# Nanobody variants against a RelE/ParE family toxin

The target is a RelE/ParE family toxin from a type II toxin-antitoxin system of Bacteroidota.

Target sequence: MDKKIIWTKKAKEELFDILNYWKNRNKSNLFSLKLYELIEEQLQLILDFPEIGRPTDIPNVYVKVIQNYLLYFEFIDNTLYILTLRHRSRNPKTLKIR

Starting nanobody, numbered sequentially along the chain: EVQLVESGGGLVQAGGSLRLSCAASGFTFGIFLMDWYRQAPGKQRVVVASIFLESGRWYSNSVKGRFTISRDNAKNTVYLQMNSLKPEDTAVYYCAARAFTSTGELKTYWGQGTQVTVSS

Computed backbone of the complex, before any changes:
Amino acid sequence: MDKKIIWTKKAKEELFDILNYWKNRNKSNLFSLKLYELIEEQLQLILDFPEIGRPTDIPNVYVKVIQNYLLYFEFIDNTLYILTLRHRSRNPKTLKIR
Amino acid sequence: EVQLVESGGGLVQAGGSLRLSCAASGFTFGIFLMDWYRQAPGKQRVVVASIFLESGRWYSNSVKGRFTISRDNAKNTVYLQMNSLKPEDTAVYYCAARAFTSTGELKTYWGQGTQVTVSS
């Protein structure tokens, strides 16, 4: 059982942007650290219990709510691909998975 | 590939001080979490200090108040200032960084370690 978690280039950039946004806005890393730890914990839960993700209109793409963010992912051949991470208040019509 | 190089270890008398450095290179995105671990002879490697995004600092109870972790983002270097050293601080000290591989996997990278020996 050698499951992997792979972040797309888009998702990596979004993660750093989100963490730095809160650090700069709050003038503190405290929220960013908590959010990062929660994301890591939730990814492990998705690996163990993939059914906790909700289906989207895009085939094979699921979404999980983490704090105020939506994490979009797909699971292929024992690999969990993190496709995009976006604030839940954003207009869903601007969603670009790929 | 991310590479971590520790320096600053050595022999010091109890009550003395040392400053460890860990220089990071080879990453494609920033490193947002860096840690110091130590491994005493015959024991497991344990984390003693962490820094997240320049200022989110954590310390184990055994070093809190004596050790200070800091980071210079311009140099991608993390430091561990160790004061009031005790013989029980004797260990190999490793720095670690959580960063993405070239394929997008988030992994922990390790340095080779630097020996700290505190004589009584």
């Amino acid at each position: 059982m050698d499951k992997k978690i792979i972040w797309t280039k888009k998702a990596k950039e979004e993660l750093f942007d989100i963490l730095n946004y809160w650090k700069n806005r709050n003038k503190s890393n405290l929220f960013s650290l908590k959010l990062y730890e929660l994301i890591e914990e939730q990814l492990q839960l998705i690996l163990d219990f993939p059914e906790i993700g909700r289906p989207t209109d895009i085939p094979n793409v699921y979404v999980k709510v983490i704090q105020n963010y939506l994490l979009y992912f797909e699971f292929i051949d024992n690999t969990l691909y993190i496709l995009t991470l976006r604030h839940r208040s954003r207009n869903p019509k601007t969603l670009k998975i790929r | 590939e991310v590479q971590l190089v520790e320096s600053g270890g050595g022999l010091v008398q109890a009550g003395g001080s040392l400053r460890l450095s860990c220089a990071a290179s080879g990453f494609t995105f920033g490193i947002f979490l860096m840690d110091w671990y130590r491994q005493a002879p015959g024991k497991q490697r344990v984390v003693v200090a962490s820094i997240f995004l320049e200022s989110g600092r954590w310390y184990s109870n055994s070093v809190k108040g004596r050790f200070t972790i800091s980071r210079d983002n311009a140099k991608n270097t993390v430091y561990l200032q160790m004061n009031s050293l005790k013989p029980e601080d004797t260990a190999v000290y490793y720095c670690a960084a959580r960063a993405f591989t070239s394929t997008g996997e988030l992994k922990t990278y390790w340095g080779q370690g630097t020996q700290v020996t505190v004589s009584s």

All structures and binding outcomes here are computed predictions, not measurements.

## CDR1 and the contacts near target W7

Round 1. Binder F29 rests against target K12, E13 and F16, while binder G56 grazes target N29. What does F29->R + G56->N do?

Result: Predicted binding is weaker, so the starting design remains the current lead. The variant cannot be placed reliably on the target. Arginine may be a poor substitute for a ring beside target F16, but either substitution could be responsible.

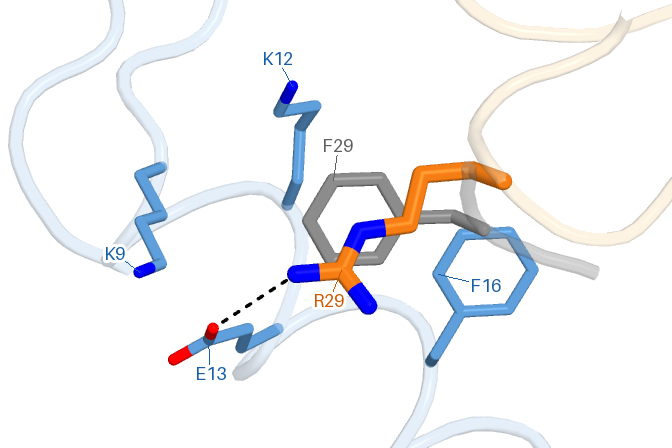
F29->R, with the old side chain gray, the new one orange, and target K9, K12, E13 and F16 blue. The close-ups each come from a single predicted structure, whose polar contacts are dashed; some don't hold up in repeat predictions, and the text doesn't count them.

Round 2. Binder T103, in CDR3, only brushes target I6. How does T103->E fare?

Result: The substitution is predicted to be neutral and is not kept. Glutamate skims target I6 and W7, which suggests a position too peripheral for the added charge to matter much.

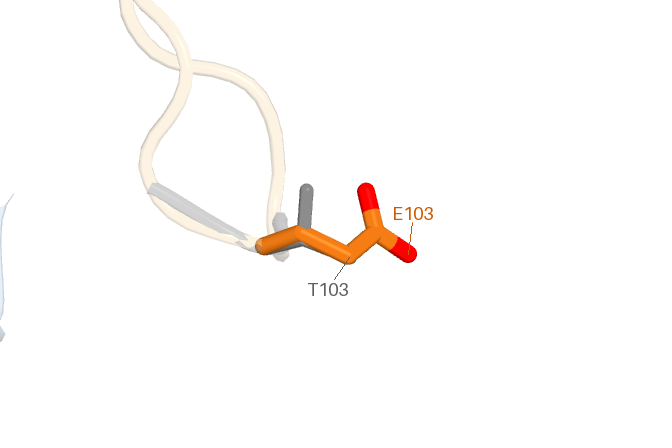
T103->E, with no target residue near enough to be drawn.

Round 3. Binder F100 lies against target W7 and K12, and binder G104 forms a backbone-to-backbone hydrogen bond with that tryptophan. What follows from F100->M + G104->W?

Result: The pair comes out far behind in the prediction, with no dependable binding geometry. Methionine lacks the flat face of phenylalanine, and tryptophan may obstruct the close backbone approach that glycine allows. The two effects cannot be separated.

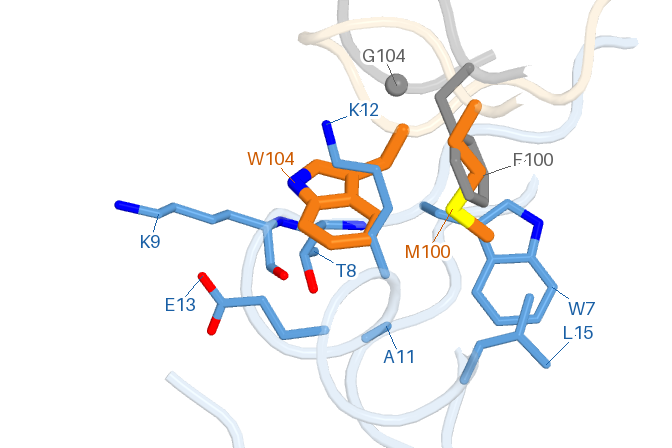
F100->M + G104->W laid onto the earlier design's pose, near target W7, K12 and L15.

Round 4. Binder L53, in CDR2, contacts target L19 and K23, while binder G104 pairs with the backbone of target W7. What about L53->F + G104->Y?

Result: This variant is predicted to bind far worse, and its placement is uncertain. Both substitutions add bulk, so crowding against the target's helix, its strand or both is plausible.

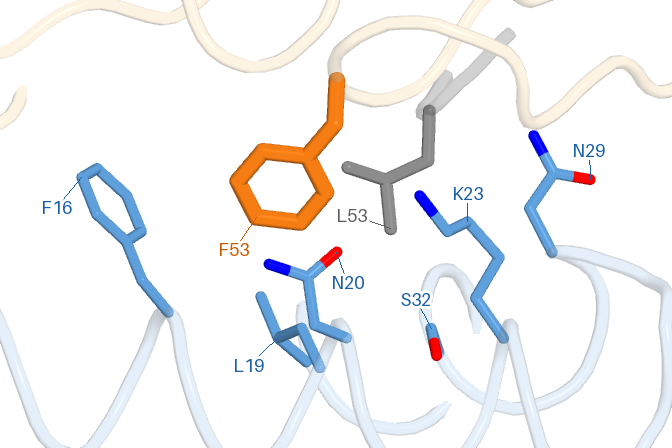
L53->F beside target F16, L19, N20 and K23.

Round 5. What happens when F29->N alone replaces the binder ring that meets target K12, E13 and F16?

Result: The substitution is computed to be unfavorable and yields no trustworthy complex. A short polar amide probably cannot cover target F16 and the aliphatic part of target K12 as a ring does. The same loss of nonpolar surface would fit round 1.

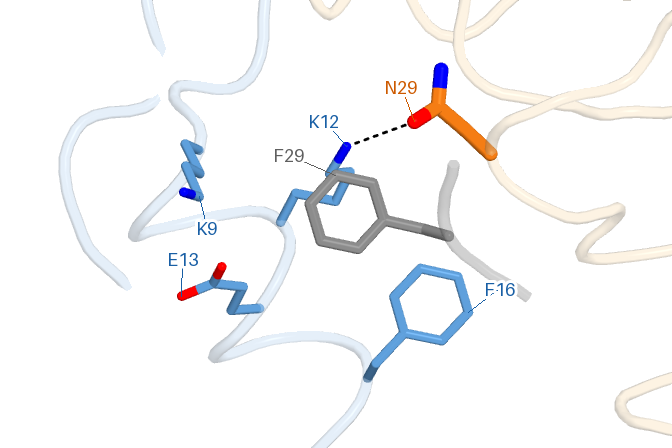
F29->N beside target K9, K12, E13 and F16.

Round 6. Binder F100 touches target W7 and K12, and binder G104 hydrogen-bonds to the target backbone at W7. How does F100->I + G104->R compare with the current lead?

Result: Predicted binding is much weaker, and the model settles on no clear arrangement. All three variants that replace G104 fall far behind, consistent with little room for a side chain there. Each also carries a second substitution, so this remains an inference.

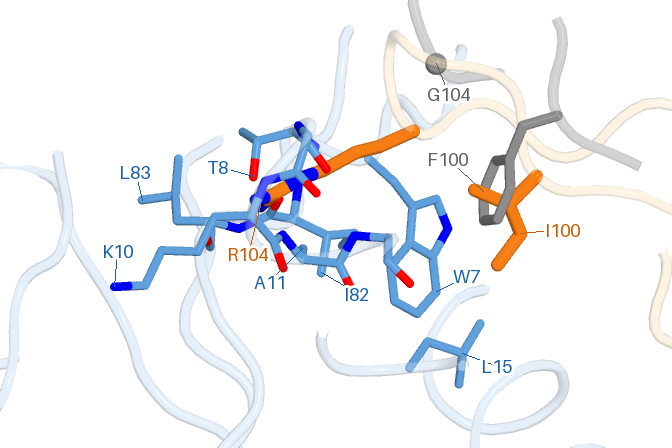
F100->I + G104->R laid onto the earlier design's pose, near target W7, T8, K12 and L15.

## CDR1 and CDR2 against the target helices

Round 7. Binder F32, in CDR1, sits against target F16 and Y36. What is the effect of F32->L?

Result: It is predicted to be beneficial, and this variant becomes the current lead. Leucine keeps both contacts, and binder L53 now reaches target F16 as well. A smaller hydrophobic side chain may let the neighboring loops settle more closely onto the helices.

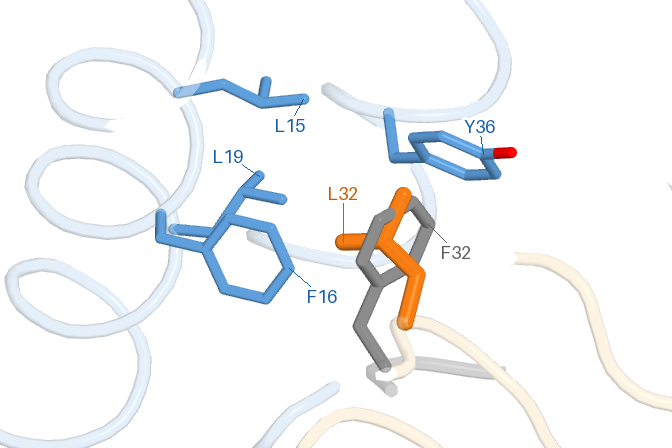
F32->L among target L15, F16, L19 and Y36.

Round 8. Binder F52 contacts target N29, S32, L33 and Y36, with a backbone hydrogen bond to N29. Binder T101 lightly touches target K12. Where does F52->Y + T101->E land?

Result: It comes out behind in the prediction and is dropped. The tyrosine hydrogen-bonds to target S32 and reaches target K23, but loses the Y36 contact and the N29 hydrogen bond. Binder S55 gains a hydrogen bond to target K23, and binder E101 stays marginal. The new polar contacts may not repay the lost packing, although T101->E could also contribute.

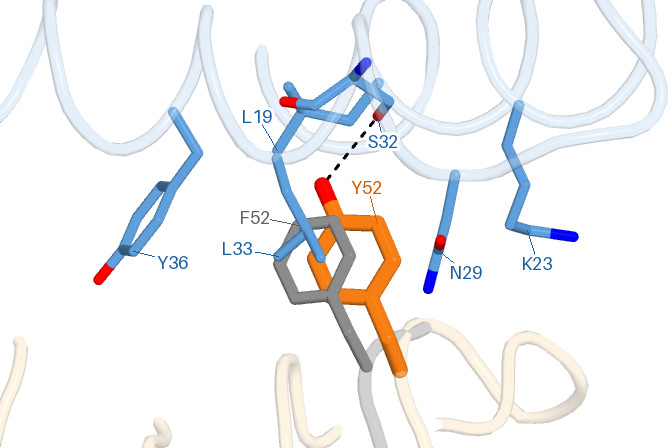
F52->Y near target K23, N29, S32, L33 and Y36.

Round 9. Binder F52 still meets target N29, S32, L33 and Y36, and binder T103 grazes target I6 and W7. What does F52->L + T103->E bring?

Result: Predicted binding is stronger, and both substitutions join L32 in the current lead. Binder L52 gives up target N29, keeps S32, L33 and Y36, and adds L19. Binder L32 gains target L15, while binder L53 gains target N20 and loses a backbone hydrogen bond to target K23. Binder E103 only brushes target I6 and is neutral alone in round 2, so a better hydrophobic fit at position 52 is the likelier cause.

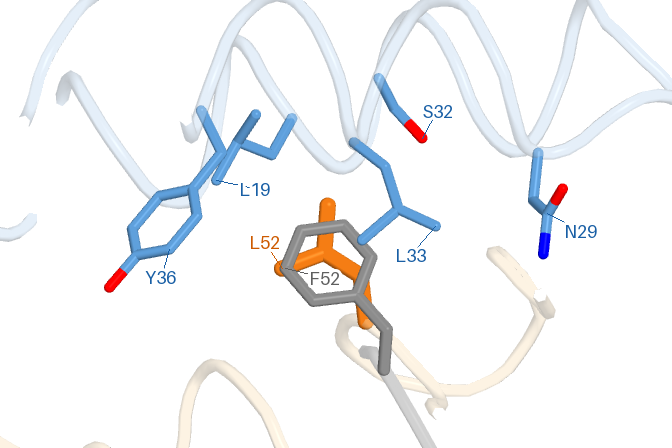
F52->L near target L19, N29, S32, L33 and Y36.

## The surface around target F16

Round 10. In the current lead, binder F100 nestles among target W7, K12, L15 and F16. How does F100->E change things?

Result: The substitution is predicted to be strongly deleterious, leaving no reliable pose. Glutamate could in principle pair with target K12, but it probably puts a charge into a largely nonpolar patch while removing the ring's packing. This single substitution shows that F100 matters to the prediction in its own right.

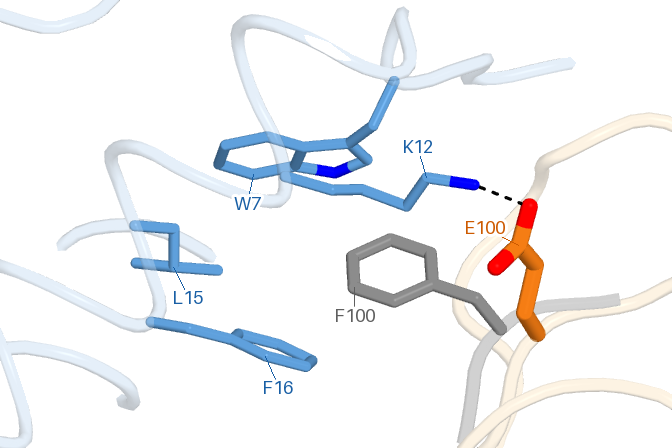
F100->E among target W7, K12, L15 and F16.

Round 11. Binder L53 leans on target F16, L19 and N20. Binder R98 makes a hydrogen bond to target Y36 and a salt bridge with target E40. What comes of L53->Y + R98->I?

Result: The pair is computed to be highly unfavorable, and its contacts cannot be assigned with confidence. Isoleucine can make neither of arginine's polar interactions, and tyrosine may be too large at position 53. Either could account for the drop.

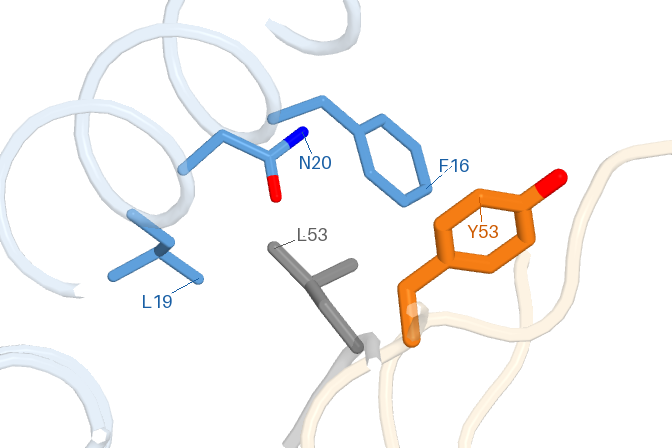
L53->Y beside target F16, L19 and N20.

Round 12. Binder G30 just reaches target F16, and binder L53 covers target F16, L19 and N20. How does G30->L + L53->W perform?

Result: It is predicted to bind much worse, with no convincing placement. Two enlarged side chains may compete for the space around target F16, or the loss of glycine may reshape CDR1.

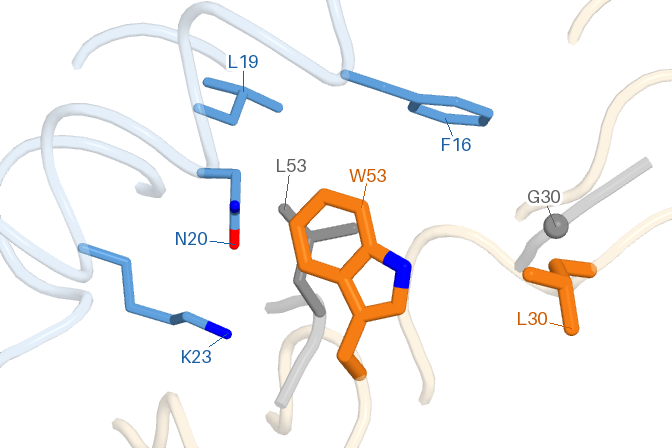
G30->L + L53->W near target F16, L19, N20 and K23.

Round 13. Binder L32 contacts target L15, F16 and Y36, while binder F100 contacts target W7, K12, L15 and F16. What does L32->Y + F100->A give?

Result: The variant falls far behind in the prediction, and its binding mode is unresolved. Alanine removes the ring implicated in round 10, while tyrosine restores aromatic bulk where round 7 favors leucine. Both may contribute.

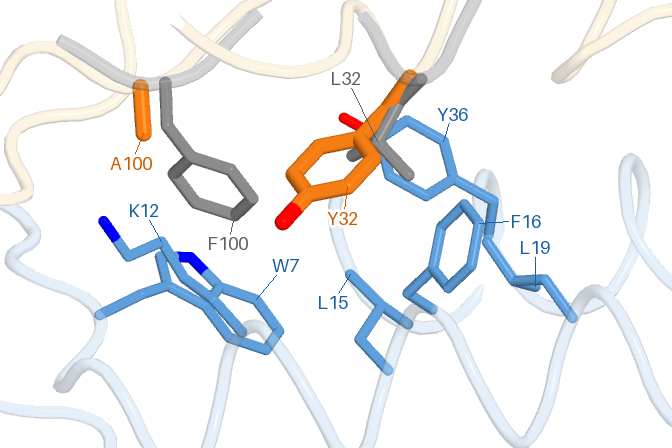
L32->Y + F100->A near target W7, L15, F16 and Y36.

## CDR2 and CDR3 around target Y36

Round 14. Binder L52 fits against target L19, S32, L33 and Y36. What happens with its isomer, in L52->I?

Result: Predicted binding is about the same, and the current lead keeps leucine. Isoleucine retains target S32, L33 and Y36 but loses L19, while binder W58 picks up target L30. These shifts may offset each other, and the site appears to accept either aliphatic shape.

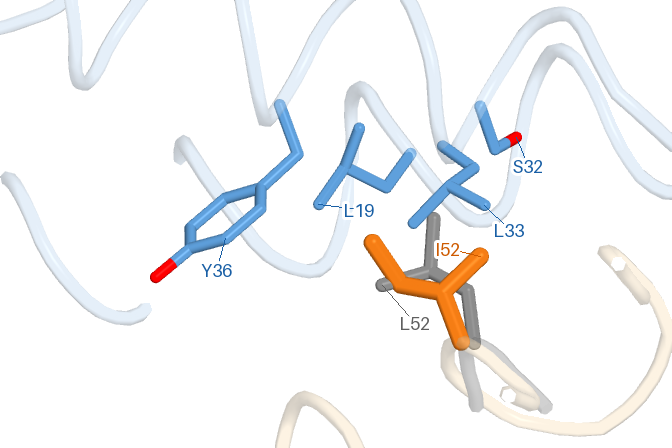
L52->I among target L19, S32, L33 and Y36.

Round 15. Binder L53 touches target F16, L19 and N20, and binder L106 rests on target Y36. What is the effect of shortening both, with L53->V + L106->V?

Result: The pair is predicted to be deleterious. Binder V53 keeps target F16 and L19 but loses N20, and binder V106 only skims target W7, Y36 and E40. Valine seems to lack the reach needed at one or both positions.

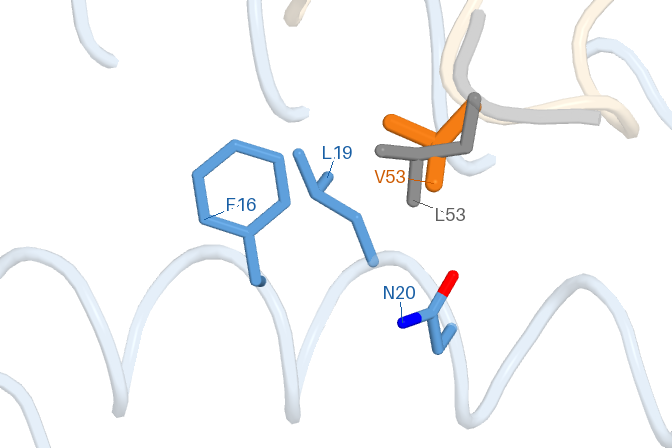
L53->V beside target F16, L19 and N20.

Round 16. Binder R98 hydrogen-bonds to target Y36 and pairs with the charge of target E40. How does R98->G fare?

Result: Predicted binding is far weaker, so arginine stays. Glycine makes no consistent contact with the target. Losing both polar interactions is the likely reason, perhaps compounded by a more flexible CDR3.

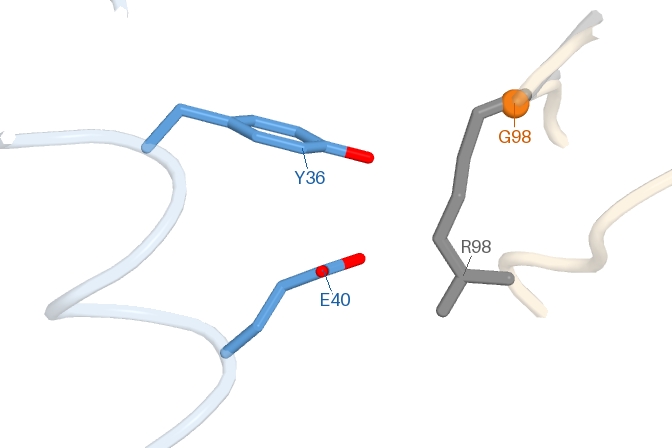
R98->G beside target Y36 and E40.

## The interface as a whole

The best design in the series comes from round 9 and carries F32->L + F52->L + T103->E. It is predicted to bind far better than the start, with moderate confidence in the modeled interface.

Its sequence: EVQLVESGGGLVQAGGSLRLSCAASGFTFGILLMDWYRQAPGKQRVVVASILLESGRWYSNSVKGRFTISRDNAKNTVYLQMNSLKPEDTAVYYCAARAFTSEGELKTYWGQGTQVTVSS

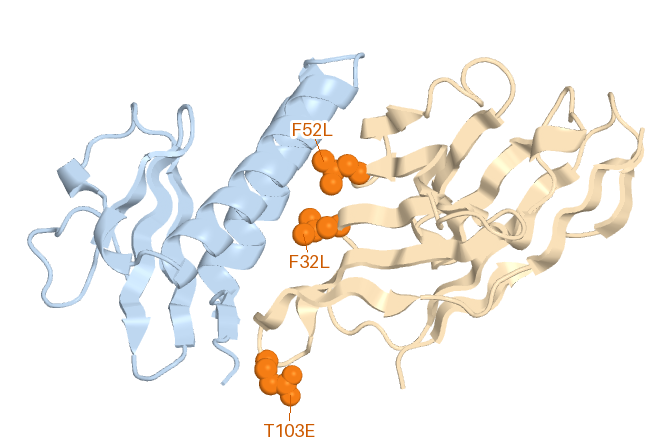
The whole final complex, with the target pale blue, the binder pale orange and the side chains from F32->L + F52->L + T103->E as orange spheres.

The predictions favor a binder that covers the target's helical face, around L15, F16, L19, L33 and Y36, with hydrophobic side chains of matching size. Leucine is preferred to phenylalanine at binder position 32 and probably at 52, where isoleucine does about as well. Leucine also looks suitable at binder positions 53 and 106, although these are varied only in pairs. Phenylalanine is favored at binder positions 29 and 100, both against target K12 and F16.

Polar contacts border this patch. The best supported is binder R98 with target Y36 and E40. Binder G104 pairs with the backbone of target W7, and binder E54 forms a modeled salt bridge with target K23 whose contribution is untested. Binder position 103 accepts threonine or glutamate.

The predictions argue against polar or charged replacements for binder F29 and F100, and against removing the R98 side chain. With less certainty, because the evidence comes from paired substitutions, they also disfavor bulky residues at binder position 104, aromatic rings at 53, and shortening 53 and 106 together.